# Nanobody changes against a Bacillaceae acylphosphatase

The starting design was a 118-residue nanobody, modelled with its three CDR loops and part of its framework against an acylphosphatase from Bacillaceae. All structures and binding outcomes here were computed, not measured.

Target sequence: MKRLHVIVHGRVQGVGFRYYAQHEALKWDLTGWVKNNEDGTVELEAQGHEERIHLFIDKIRQGSPFSKVTHLDIQSIDPIPNEKTFRIIY

Starting nanobody: QVQLQESGGGLVQPGGSLRLSCIASGRSKGVENGGWFRQVPGKERTFVSGIFWTTGTLYYVNSVKGRFTISRDRAKNTVYLQMNSLKPEDTAVYYCAARTFIYEYDYWGQGTQVTVSS

Backbone model:
């Protein structure tokens, strides 16, 4: 069980990126959350099996249909027990 | 280079349906992604739905899931948005969008008005 904290840089707000991230996270049975930051970045935490998290990160780098991801800041953090969903924070 | 033309907007009552179409012309073979955005006066244009052109993978904002369906006809270079169970908060100008490989440039249509009111 692994958990990542990620800051997504680029043109990533207002283009459906959070909904893309949620869709991809649920596809791989990941839990966590995603939100827009005031500085224009998208922030997320994703938790699950290490191999599935790596597949998810590959999709985050690719980005949603109208986004432009320029780089990711990725940090490993402690897992949270009993997390069941991947939610969008508004 | 790529020209987009929307159609299908109009006035409907709450609970009604509309189908928007967007036809791409010009150098449309370079299109890699299609989608729909909407704009309420005084606010920024916001994402509604998108499609990866080659794979057909679809994405929606949560407020329209289960009500709106994006689709495409690659032979006709057309993207559709079927809008069901329309609500007053869906009232907006709807813009078709396309992204191309070349320069990663986003193209926009002129917009079509959708008004949902009783």
């Amino acid at each position: 069980m692994k958990r990542l904290h990620v800051i997504v840089h680029g043109r990533v707000q207002g283009v459906g990126f959070r909904y893309y991230a949620q869709h991809e996270a649920l596809k791989w049975d990941l839990t966590g959350w995603v939100k827009n930051n005031e500085d224009g970045t998208v922030e997320l935490e994703a938790q699950g099996h290490e191999e599935r998290i790596h597949l998810f990160i590959d999709k985050i780098r690719q980005g949603s249909p109208f986004s432009k991801v320029t780089h990711l800041d990725i940090q490993s953090i402690d897992p949270i027990p009993n997390e069941k969903t991947f939610r969008i924070i508004y | 280079q790529v020209q987009l033309q929307e159609s299908g907007g109009g006035l409907v009552q709450p609970g009604g349906s509309l189908r928007l179409s967007c036809i791409a012309s010009g150098r449309s073979k370079g299109v890699e992604n299609g989608g729909w955005f909407r704009q309420v006066p005084g606010k920024e244009r916001t994402f509604v739905s998108g499609i990866f052109w080659t794979t057909g993978t679809l994405y929606y904002v949560n407020s329209v899931k289960g009500r709106f369906t994006i689709s495409r006809d690659r032979a006709k270079n057309t993207v559709y948005l079927q809008m069901n169970s329309l609500k007053p908060e869906d009232t907006a100008v709807y813009y078709c969008a396309a992204r191309t490989f070349i320069y990663e440039y986003d193209y926009w249509g002129q917009g079509t008005q959708v008004t949902v009111s009783s």

Numbering runs sequentially along each chain, without an antibody scheme. The binder's Asn33, Phe37, Phe52, Ala97 and Arg99 gathered around Pro65 and Phe66 in a target loop. Its Tyr59, Val61 and Asn62 met a target helix, and Phe47 lay on target Val15 and Gly16. Binder Glu104 and Asp106 formed salt bridges with target Lys68 and Arg11, respectively.

Each mutant was made from, and compared with, the best design so far, called the template. All changes were in the binder.

## 1. Positions 34 and 99

The changes were glycine 34 to methionine (CDR1) and arginine 99 to glutamine (CDR3). Gly34 grazed target Phe66, while Arg99 packed on it, hydrogen-bonded to the target backbone at Phe66 and Ser67, and sat near the like-charged target Arg11. The mutant was predicted to bind far less avidly than the template. No reliable pose emerged, leaving the cause unclear.

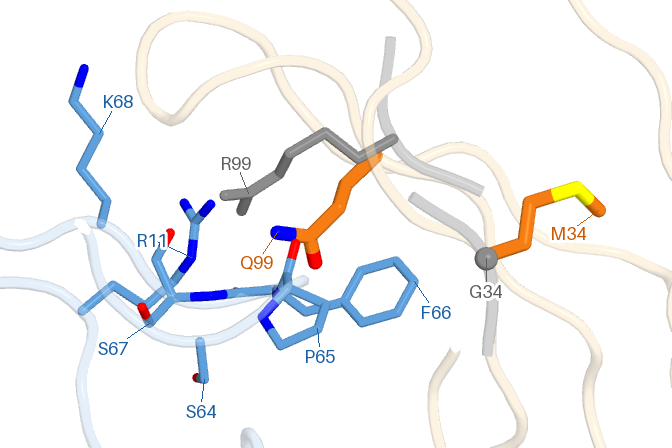
Arginine 99 to glutamine and glycine 34 to methionine, overlaid on the template pose near target Arg11 and Phe66, with old side chains gray, new ones orange and target residues blue. Only one of the repeated predictions is pictured each time, with dashes for its possible hydrogen bonds; a bond that most other predictions lack is treated as absent in the text.

## 2. Positions 34, 51 and 52

This mutant took glycine 34 to asparagine and, in CDR2, isoleucine 51 to leucine and phenylalanine 52 to proline. Gly34 and Ile51 only brushed the target loop, whereas Phe52 packed on target Tyr20, Ser64 and Pro65. In the model, the changes disfavored binding. Pro52 reached only Pro65, suggesting that a large ring was needed to span helix and loop.

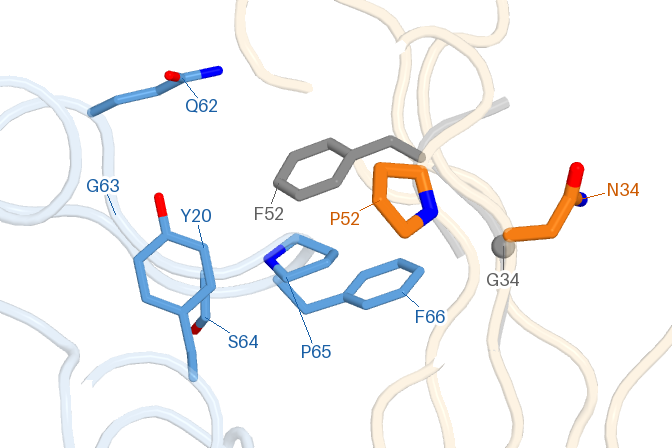
Phenylalanine 52 to proline and glycine 34 to asparagine, with target Tyr20, Pro65 and Phe66.

## 3. Positions 32, 33, 99 and 104

The changes were glutamate 32 to arginine, asparagine 33 to serine, arginine 99 to glutamine and glutamate 104 to aspartate. Glu32 had no stable contact, Asn33 packed on target Pro65 and bonded to its backbone, Arg99 held the same loop, and Glu104 paired with target Lys68. The predicted effect on binding was favorable, and this became the template.

Arg32 hydrogen-bonded to the target backbone at Gln62, Gly63 and Ser64, a plausible source of the gain, since arginine offers backbone carbonyls several donors. Ser33 kept only the packing, Gln99 kept the backbone bonds without a positive charge, and Asp104 kept the salt bridge.

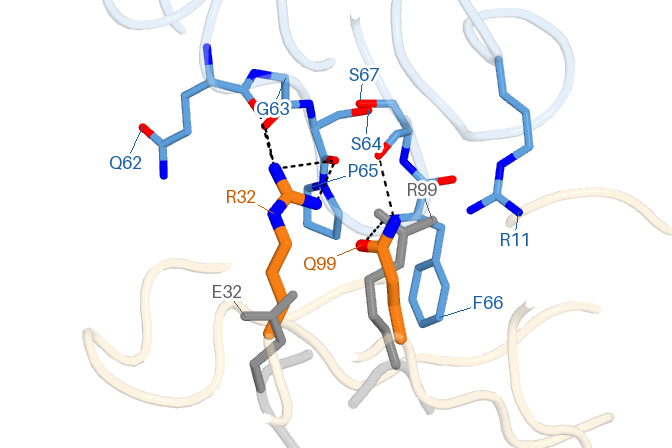
Arginine 99 to glutamine and glutamate 32 to arginine, with target Arg11 and Gln62 through Ser67.

## 4. Positions 34 and 59

Glycine 34 to aspartate accompanied tyrosine 59 to serine (CDR2). Gly34 skimmed target Phe66; Tyr59 packed on target Tyr20, His23 and Pro65 and hydrogen-bonded to Glu24. The mutant was expected to bind much less avidly than the template. It could not be placed confidently. Serine was probably too short to replace tyrosine, though the new charge may also have hurt.

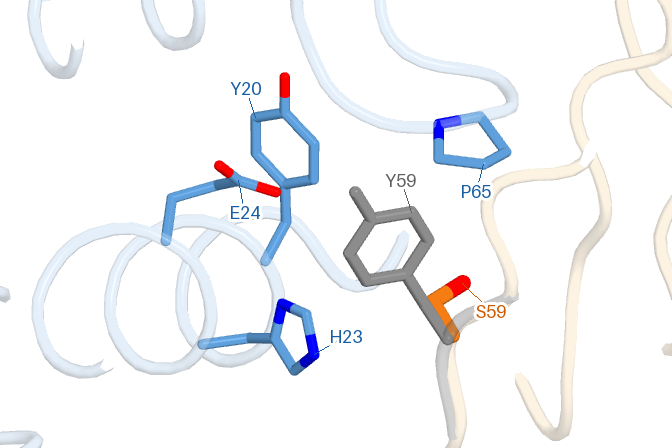
Tyrosine 59 to serine, overlaid on the template pose beside target Tyr20, His23, Glu24 and Pro65.

## 5. Positions 32 and 59

The changes were arginine 32 to isoleucine and tyrosine 59 to phenylalanine. Arg32 bonded to the target loop's backbone, and Tyr59 to target Glu24. Together they strongly disfavored predicted binding. No dependable pose was found. Neither new side chain could donate a hydrogen bond, so two polar anchors were presumably lost at once.

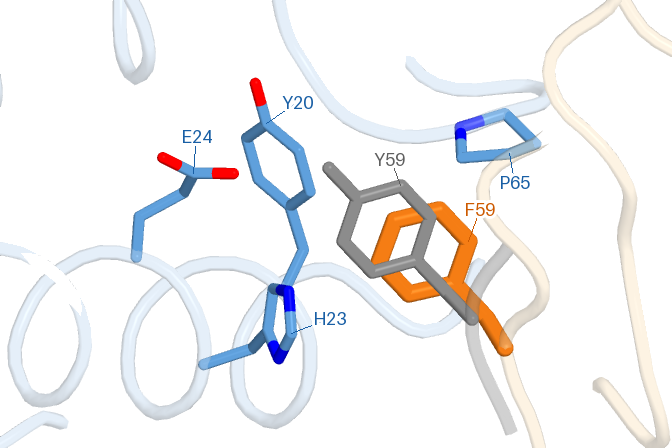
Tyrosine 59 to phenylalanine, with target Tyr20, His23, Glu24 and Pro65.

## 6. Positions 33, 52 and 99

This mutant combined serine 33 to alanine, phenylalanine 52 to tyrosine and glutamine 99 to lysine. Ser33 and Phe52 both packed on target Pro65, and Gln99 bonded to the target backbone at Phe66 and Ser67. The computed effect was severely detrimental.

Tyr52 gained a backbone bond to target Gly63, while binder Arg32 lost its bonds to Gly63 and Ser64, perhaps displaced by the hydroxyl. Lys99 put a positive charge near target Arg11 without keeping the backbone bonds.

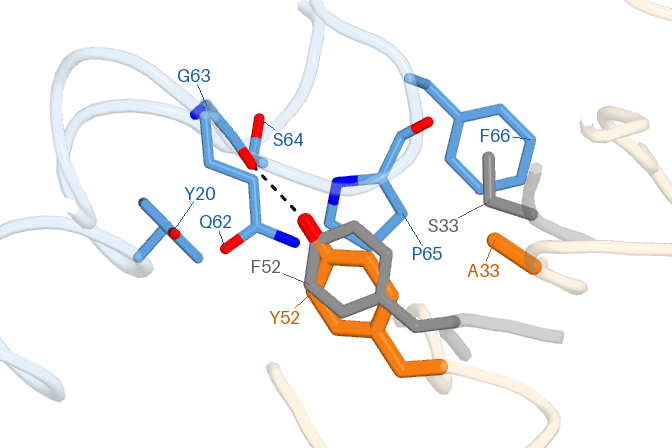
Phenylalanine 52 to tyrosine and serine 33 to alanine, with target Tyr20, Gly63 and Pro65.

## 7. Positions 34 and 52

Glycine 34 to alanine was paired with phenylalanine 52 to leucine. Gly34 lay at the edge of target Phe66, and Phe52 covered target Tyr20, Ser64 and Pro65. The mutant was predicted to bind less avidly than the template. Leu52 retained only Pro65, as proline had, so hydrophobicity without the ring's reach seemed insufficient.

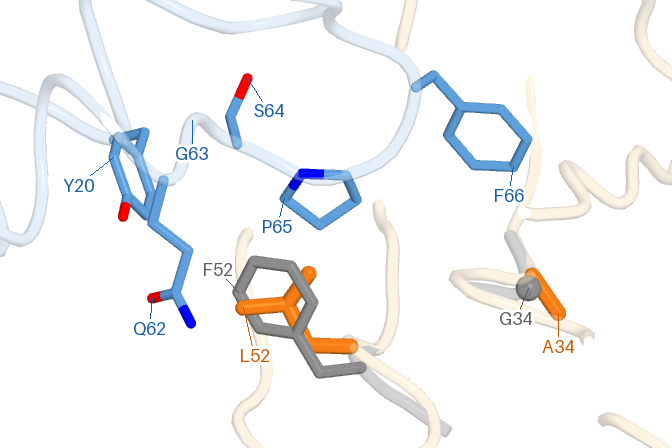
Phenylalanine 52 to leucine and glycine 34 to alanine, with target Tyr20, Pro65 and Phe66.

## 8. Positions 52 and 97

The changes were phenylalanine 52 to valine and alanine 97 to valine (CDR3). Phe52 bridged the target's helix and loop, and Ala97 packed on target Phe66. The pair heavily disfavored modelled binding. With no trustworthy pose, the cause could only be inferred: Val52 may have left a gap while Val97 crowded Phe66.

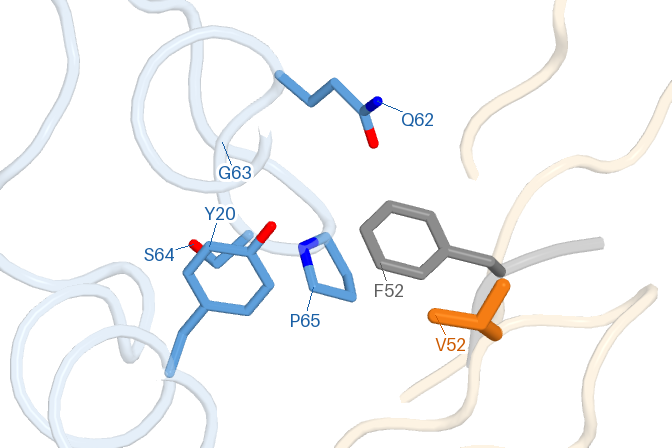
Phenylalanine 52 to valine, with target Tyr20, Ser64 and Pro65.

## 9. Positions 32, 35 and 59

This mutant took arginine 32 to aspartate, glycine 35 to tyrosine and tyrosine 59 to methionine. Arg32 bonded to the target backbone, Gly35 brushed target Phe66, and Tyr59 held the target helix. The predicted effect was strongly detrimental. The pose was unresolved. Aspartate would suit backbone carbonyls poorly, Tyr35 added bulk, and Met59 lacked both ring and hydroxyl.

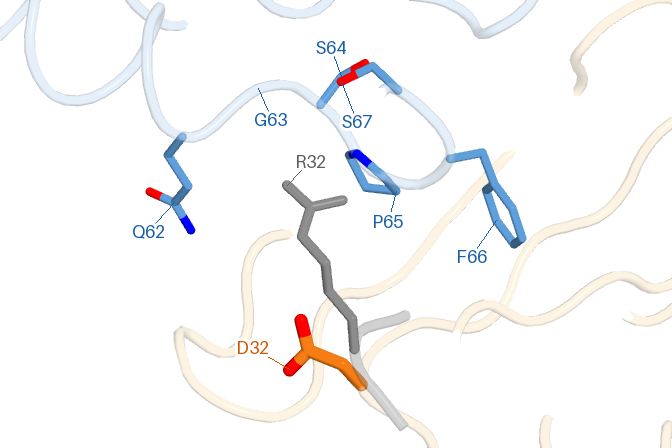
Arginine 32 to aspartate, overlaid on the template pose beside target Gln62 through Ser67.

## 10. Positions 34, 103 and 106

The changes were glycine 34 to methionine and, in CDR3, tyrosine 103 to glutamate and aspartate 106 to isoleucine. Gly34 grazed target Phe66, Tyr103 had no lasting contact, and Asp106 paired with target Arg11 and touched Phe66. The mutant was predicted to bind more avidly than the template, and replaced it.

Ile106 packed on target Arg11 and Phe66, while Glu103 packed on target Lys68 and made a backbone hydrogen bond to Arg11. Binder Phe37 and Phe47 added packing on target Val15 and Phe66, respectively. Better burial of Phe66 may have outweighed the lost salt bridge. Met34, also present in mutant 1, still made only slight contact and was evidently tolerable here.

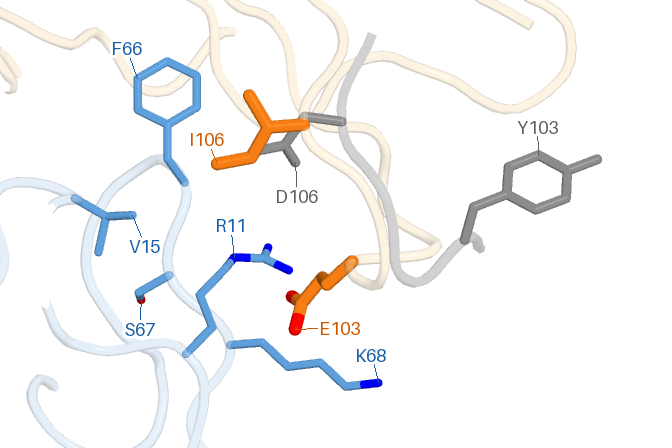
Aspartate 106 to isoleucine and tyrosine 103 to glutamate, with target Arg11, Phe66 and Lys68.

## 11. Positions 35, 50, 98 and 105

This mutant combined glycine 35 to leucine, glycine 50 to asparagine, alanine 98 to serine and tyrosine 105 to glutamate. The first three positions skimmed the target loop, and Tyr105 skimmed target Arg11. The changes disfavored binding in the model. Leu35 packed on target Pro65 and Phe66, but binder Arg32 lost backbone bonds and Ser33 lost Phe66. The added bulk may have nudged the loop away.

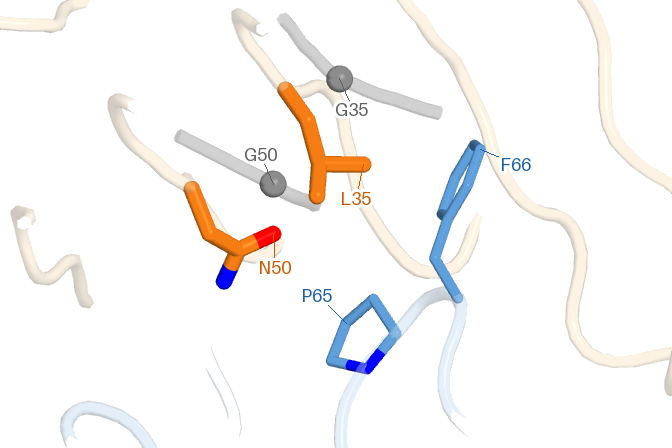
Glycine 35 to leucine and glycine 50 to asparagine, with target Pro65 and Phe66.

## 12. Positions 33 and 59

Serine 33 to aspartate accompanied tyrosine 59 to phenylalanine. Ser33 packed on target Pro65 and Phe66, and Tyr59 bonded to target Glu24. The computed effect was very detrimental. Phe59 kept the ring's packing but lost the Glu24 bond, pointing to a role for the hydroxyl. However, Asp33 bonded to the Phe66 backbone and neighboring hydrogen bonds rearranged, so it may have shared responsibility.

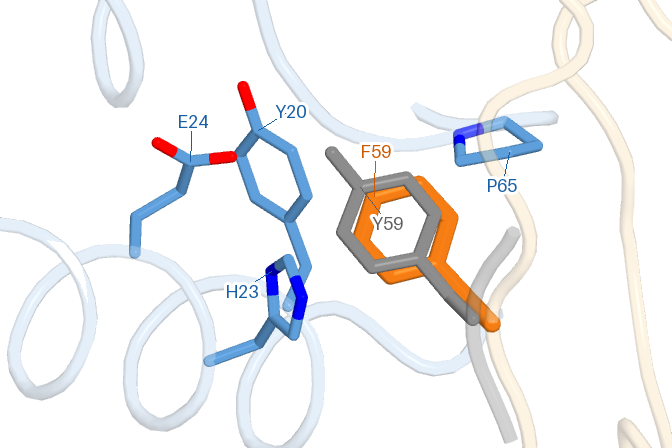
Tyrosine 59 to phenylalanine, with target Tyr20, His23, Glu24 and Pro65.

## 13. Positions 105 and 106

The changes were tyrosine 105 to valine and isoleucine 106 to valine. Tyr105 brushed target Arg11, and Ile106 packed on target Arg11 and Phe66. The mutant was expected to bind less avidly than the template. Val106 kept Phe66, but neither valine reached Arg11. A new salt bridge to it from binder Asp104 apparently did not compensate.

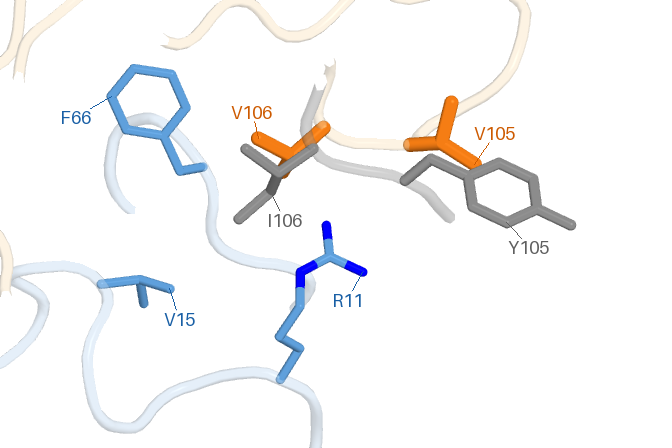
Isoleucine 106 to valine and tyrosine 105 to valine, with target Arg11, Val15 and Phe66.

## 14. Positions 51 and 99

This mutant took isoleucine 51 to methionine and glutamine 99 to arginine. Ile51 grazed target Pro65; Gln99 packed on target Phe66 and bonded to the backbone there and at Ser67. The changes favored predicted binding and were carried into the template.

Met51 remained marginal. Arg99 kept the Phe66 packing and Ser67 bond, despite the nearby charge of target Arg11. Binder Arg32 gave up its earlier backbone bonds and, with Ser33, bonded to that of target Pro65. Perhaps the loop sat better, though the contacts did not clearly explain the gain.

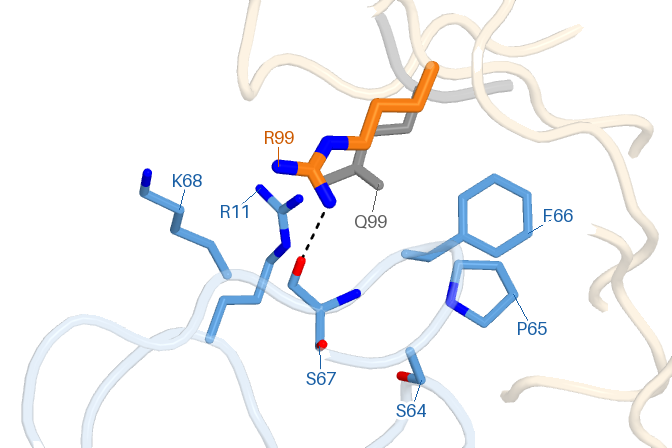
Glutamine 99 to arginine, with target Arg11, Phe66 and Ser67.

## 15. Positions 32, 35, 52 and 104

The changes were arginine 32 to methionine, glycine 35 to tryptophan, phenylalanine 52 to glutamate and aspartate 104 to glutamine. Arg32, Gly35 and Phe52 bordered target Pro65 and Phe66, while Asp104 engaged target Arg11 and Lys68. The modelled effect was sharply detrimental. No credible pose remained. Lost polar bonds, tryptophan's bulk or a charge replacing an aromatic ring could each have contributed.

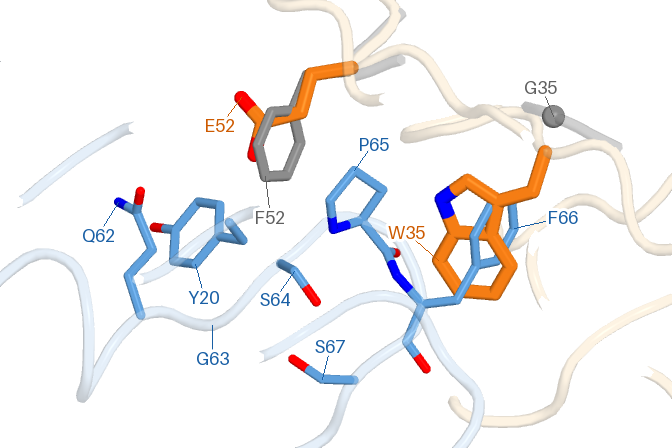
Phenylalanine 52 to glutamate and glycine 35 to tryptophan, overlaid on the template pose near target Tyr20, Pro65 and Phe66.

## 16. Positions 32, 59, 97 and 99

This mutant combined arginine 32 to serine, tyrosine 59 to histidine, alanine 97 to tyrosine and arginine 99 to aspartate. Both arginines bonded to the target loop's backbone, Tyr59 held the helix, and Ala97 touched target Phe66. It was predicted to bind far less avidly than the template. Its placement was uncertain, and with so many contacts altered, no single cause stood out.

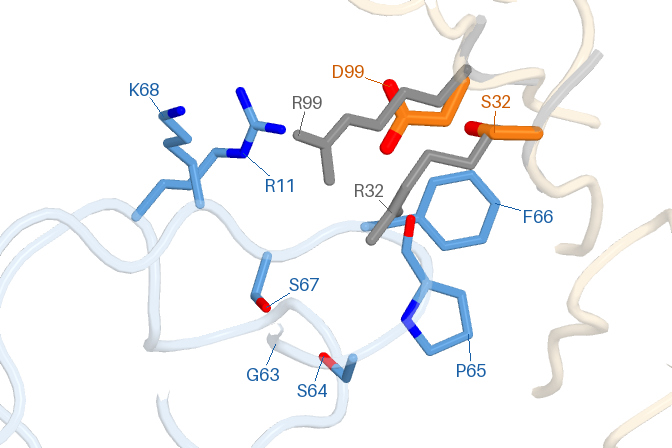
Arginine 99 to aspartate and arginine 32 to serine, overlaid on the template pose near target Arg11, Pro65 and Ser67.

## 17. Positions 51, 55 and 57

The changes, all in CDR2, were methionine 51 to isoleucine, threonine 55 to aspartate and threonine 57 to arginine. Met51 skimmed target Pro65, and neither threonine made steady contact. Their influence on predicted binding was neutral, and the template stayed. Arg57 hydrogen-bonded to target Gln62 but approached the positive target Lys59, effects that may have cancelled.

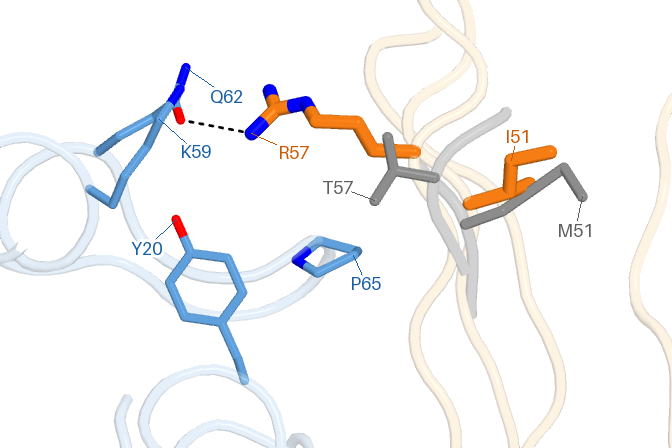
Threonine 57 to arginine and methionine 51 to isoleucine, with target Lys59, Gln62 and Pro65.

## 18. Positions 28 and 99

Serine 28 to threonine (CDR1) accompanied arginine 99 to glutamine. Ser28 had no stable contact, while Arg99 packed on target Phe66 and bonded to the Ser67 backbone. The computed effect was detrimental. Gln99 kept the packing but lost the bond. Since Thr28 stayed clear of the target, position 99 was the likelier cause, consistent with mutant 14.

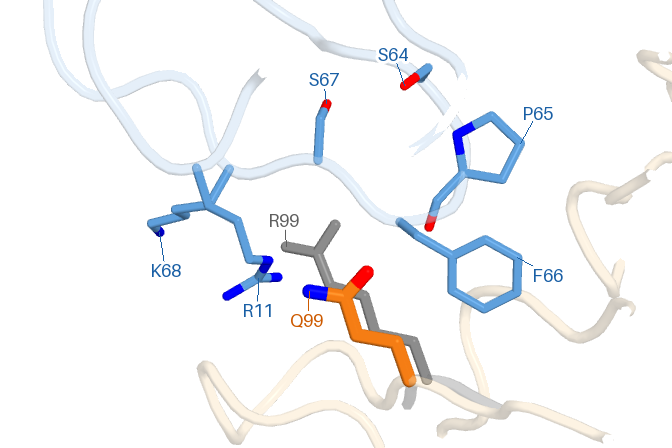
Arginine 99 to glutamine, with target Arg11, Phe66 and Ser67.

## 19. Positions 50, 59, 97 and 104

The changes were glycine 50 to asparagine, tyrosine 59 to leucine, alanine 97 to glutamate and aspartate 104 to glutamate. Gly50 and Ala97 bordered target Phe66, Tyr59 held the target helix, and Asp104 paired with target Lys68. The mutant was expected to bind much less avidly than the template. No convincing pose emerged, plausibly because Leu59 could not bond to target Glu24 and Glu97 put a charge against Phe66.

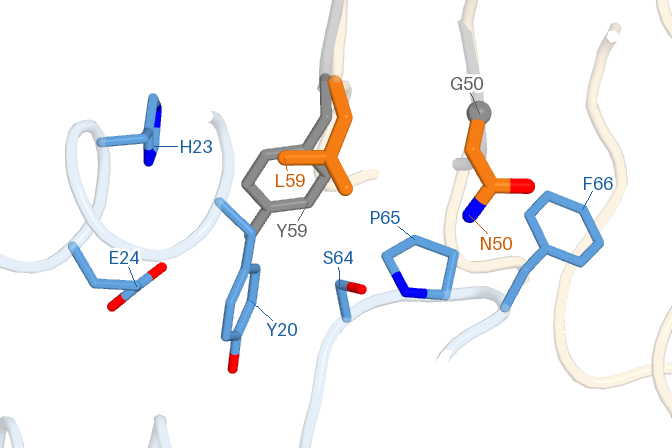
Tyrosine 59 to leucine and glycine 50 to asparagine, overlaid on the template pose near target Tyr20, Glu24 and Phe66.

## The best design and what the target wants

Mutant 14 was the best overall, with a confidently modelled interface and far better predicted binding than the start. It carried Arg32, Ser33, Met34, Met51, Glu103, Asp104 and Ile106, with position 99 back at arginine.

Final nanobody: QVQLQESGGGLVQPGGSLRLSCIASGRSKGVRSMGWFRQVPGKERTFVSGMFWTTGTLYYVNSVKGRFTISRDRAKNTVYLQMNSLKPEDTAVYYCAARTFIEDYIYWGQGTQVTVSS

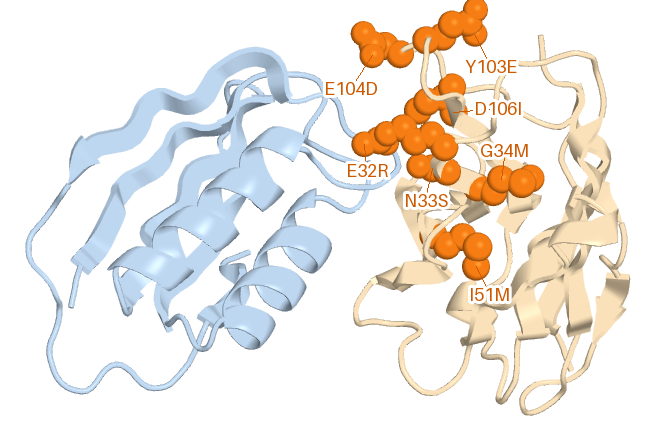
The final complex, with the target pale blue, the binder pale orange and side chains differing from the start as orange spheres.

The predictions favored enclosing target Pro65 and Phe66 with binder Phe37, Phe47, Phe52 and Ile106, alongside small residues at 33, 35, 50 and 97. They favored hydrogen-bond donors toward that loop's backbone, with arginine at 32 and, in the later templates, at 99. Against the target helix, they favored phenylalanine at binder position 52 and tyrosine at 59, whose hydroxyl reached target Glu24. Near target Arg11 and Lys68, they favored acidic residues at binder positions 103 and 104, with isoleucine's reach at 106.

The predictions disfavored every mutant that replaced binder Phe52, Tyr59 or Arg32, or enlarged Gly35, Gly50 or Ala97. Because changes always came in groups, these preferences remain inferences about individual positions.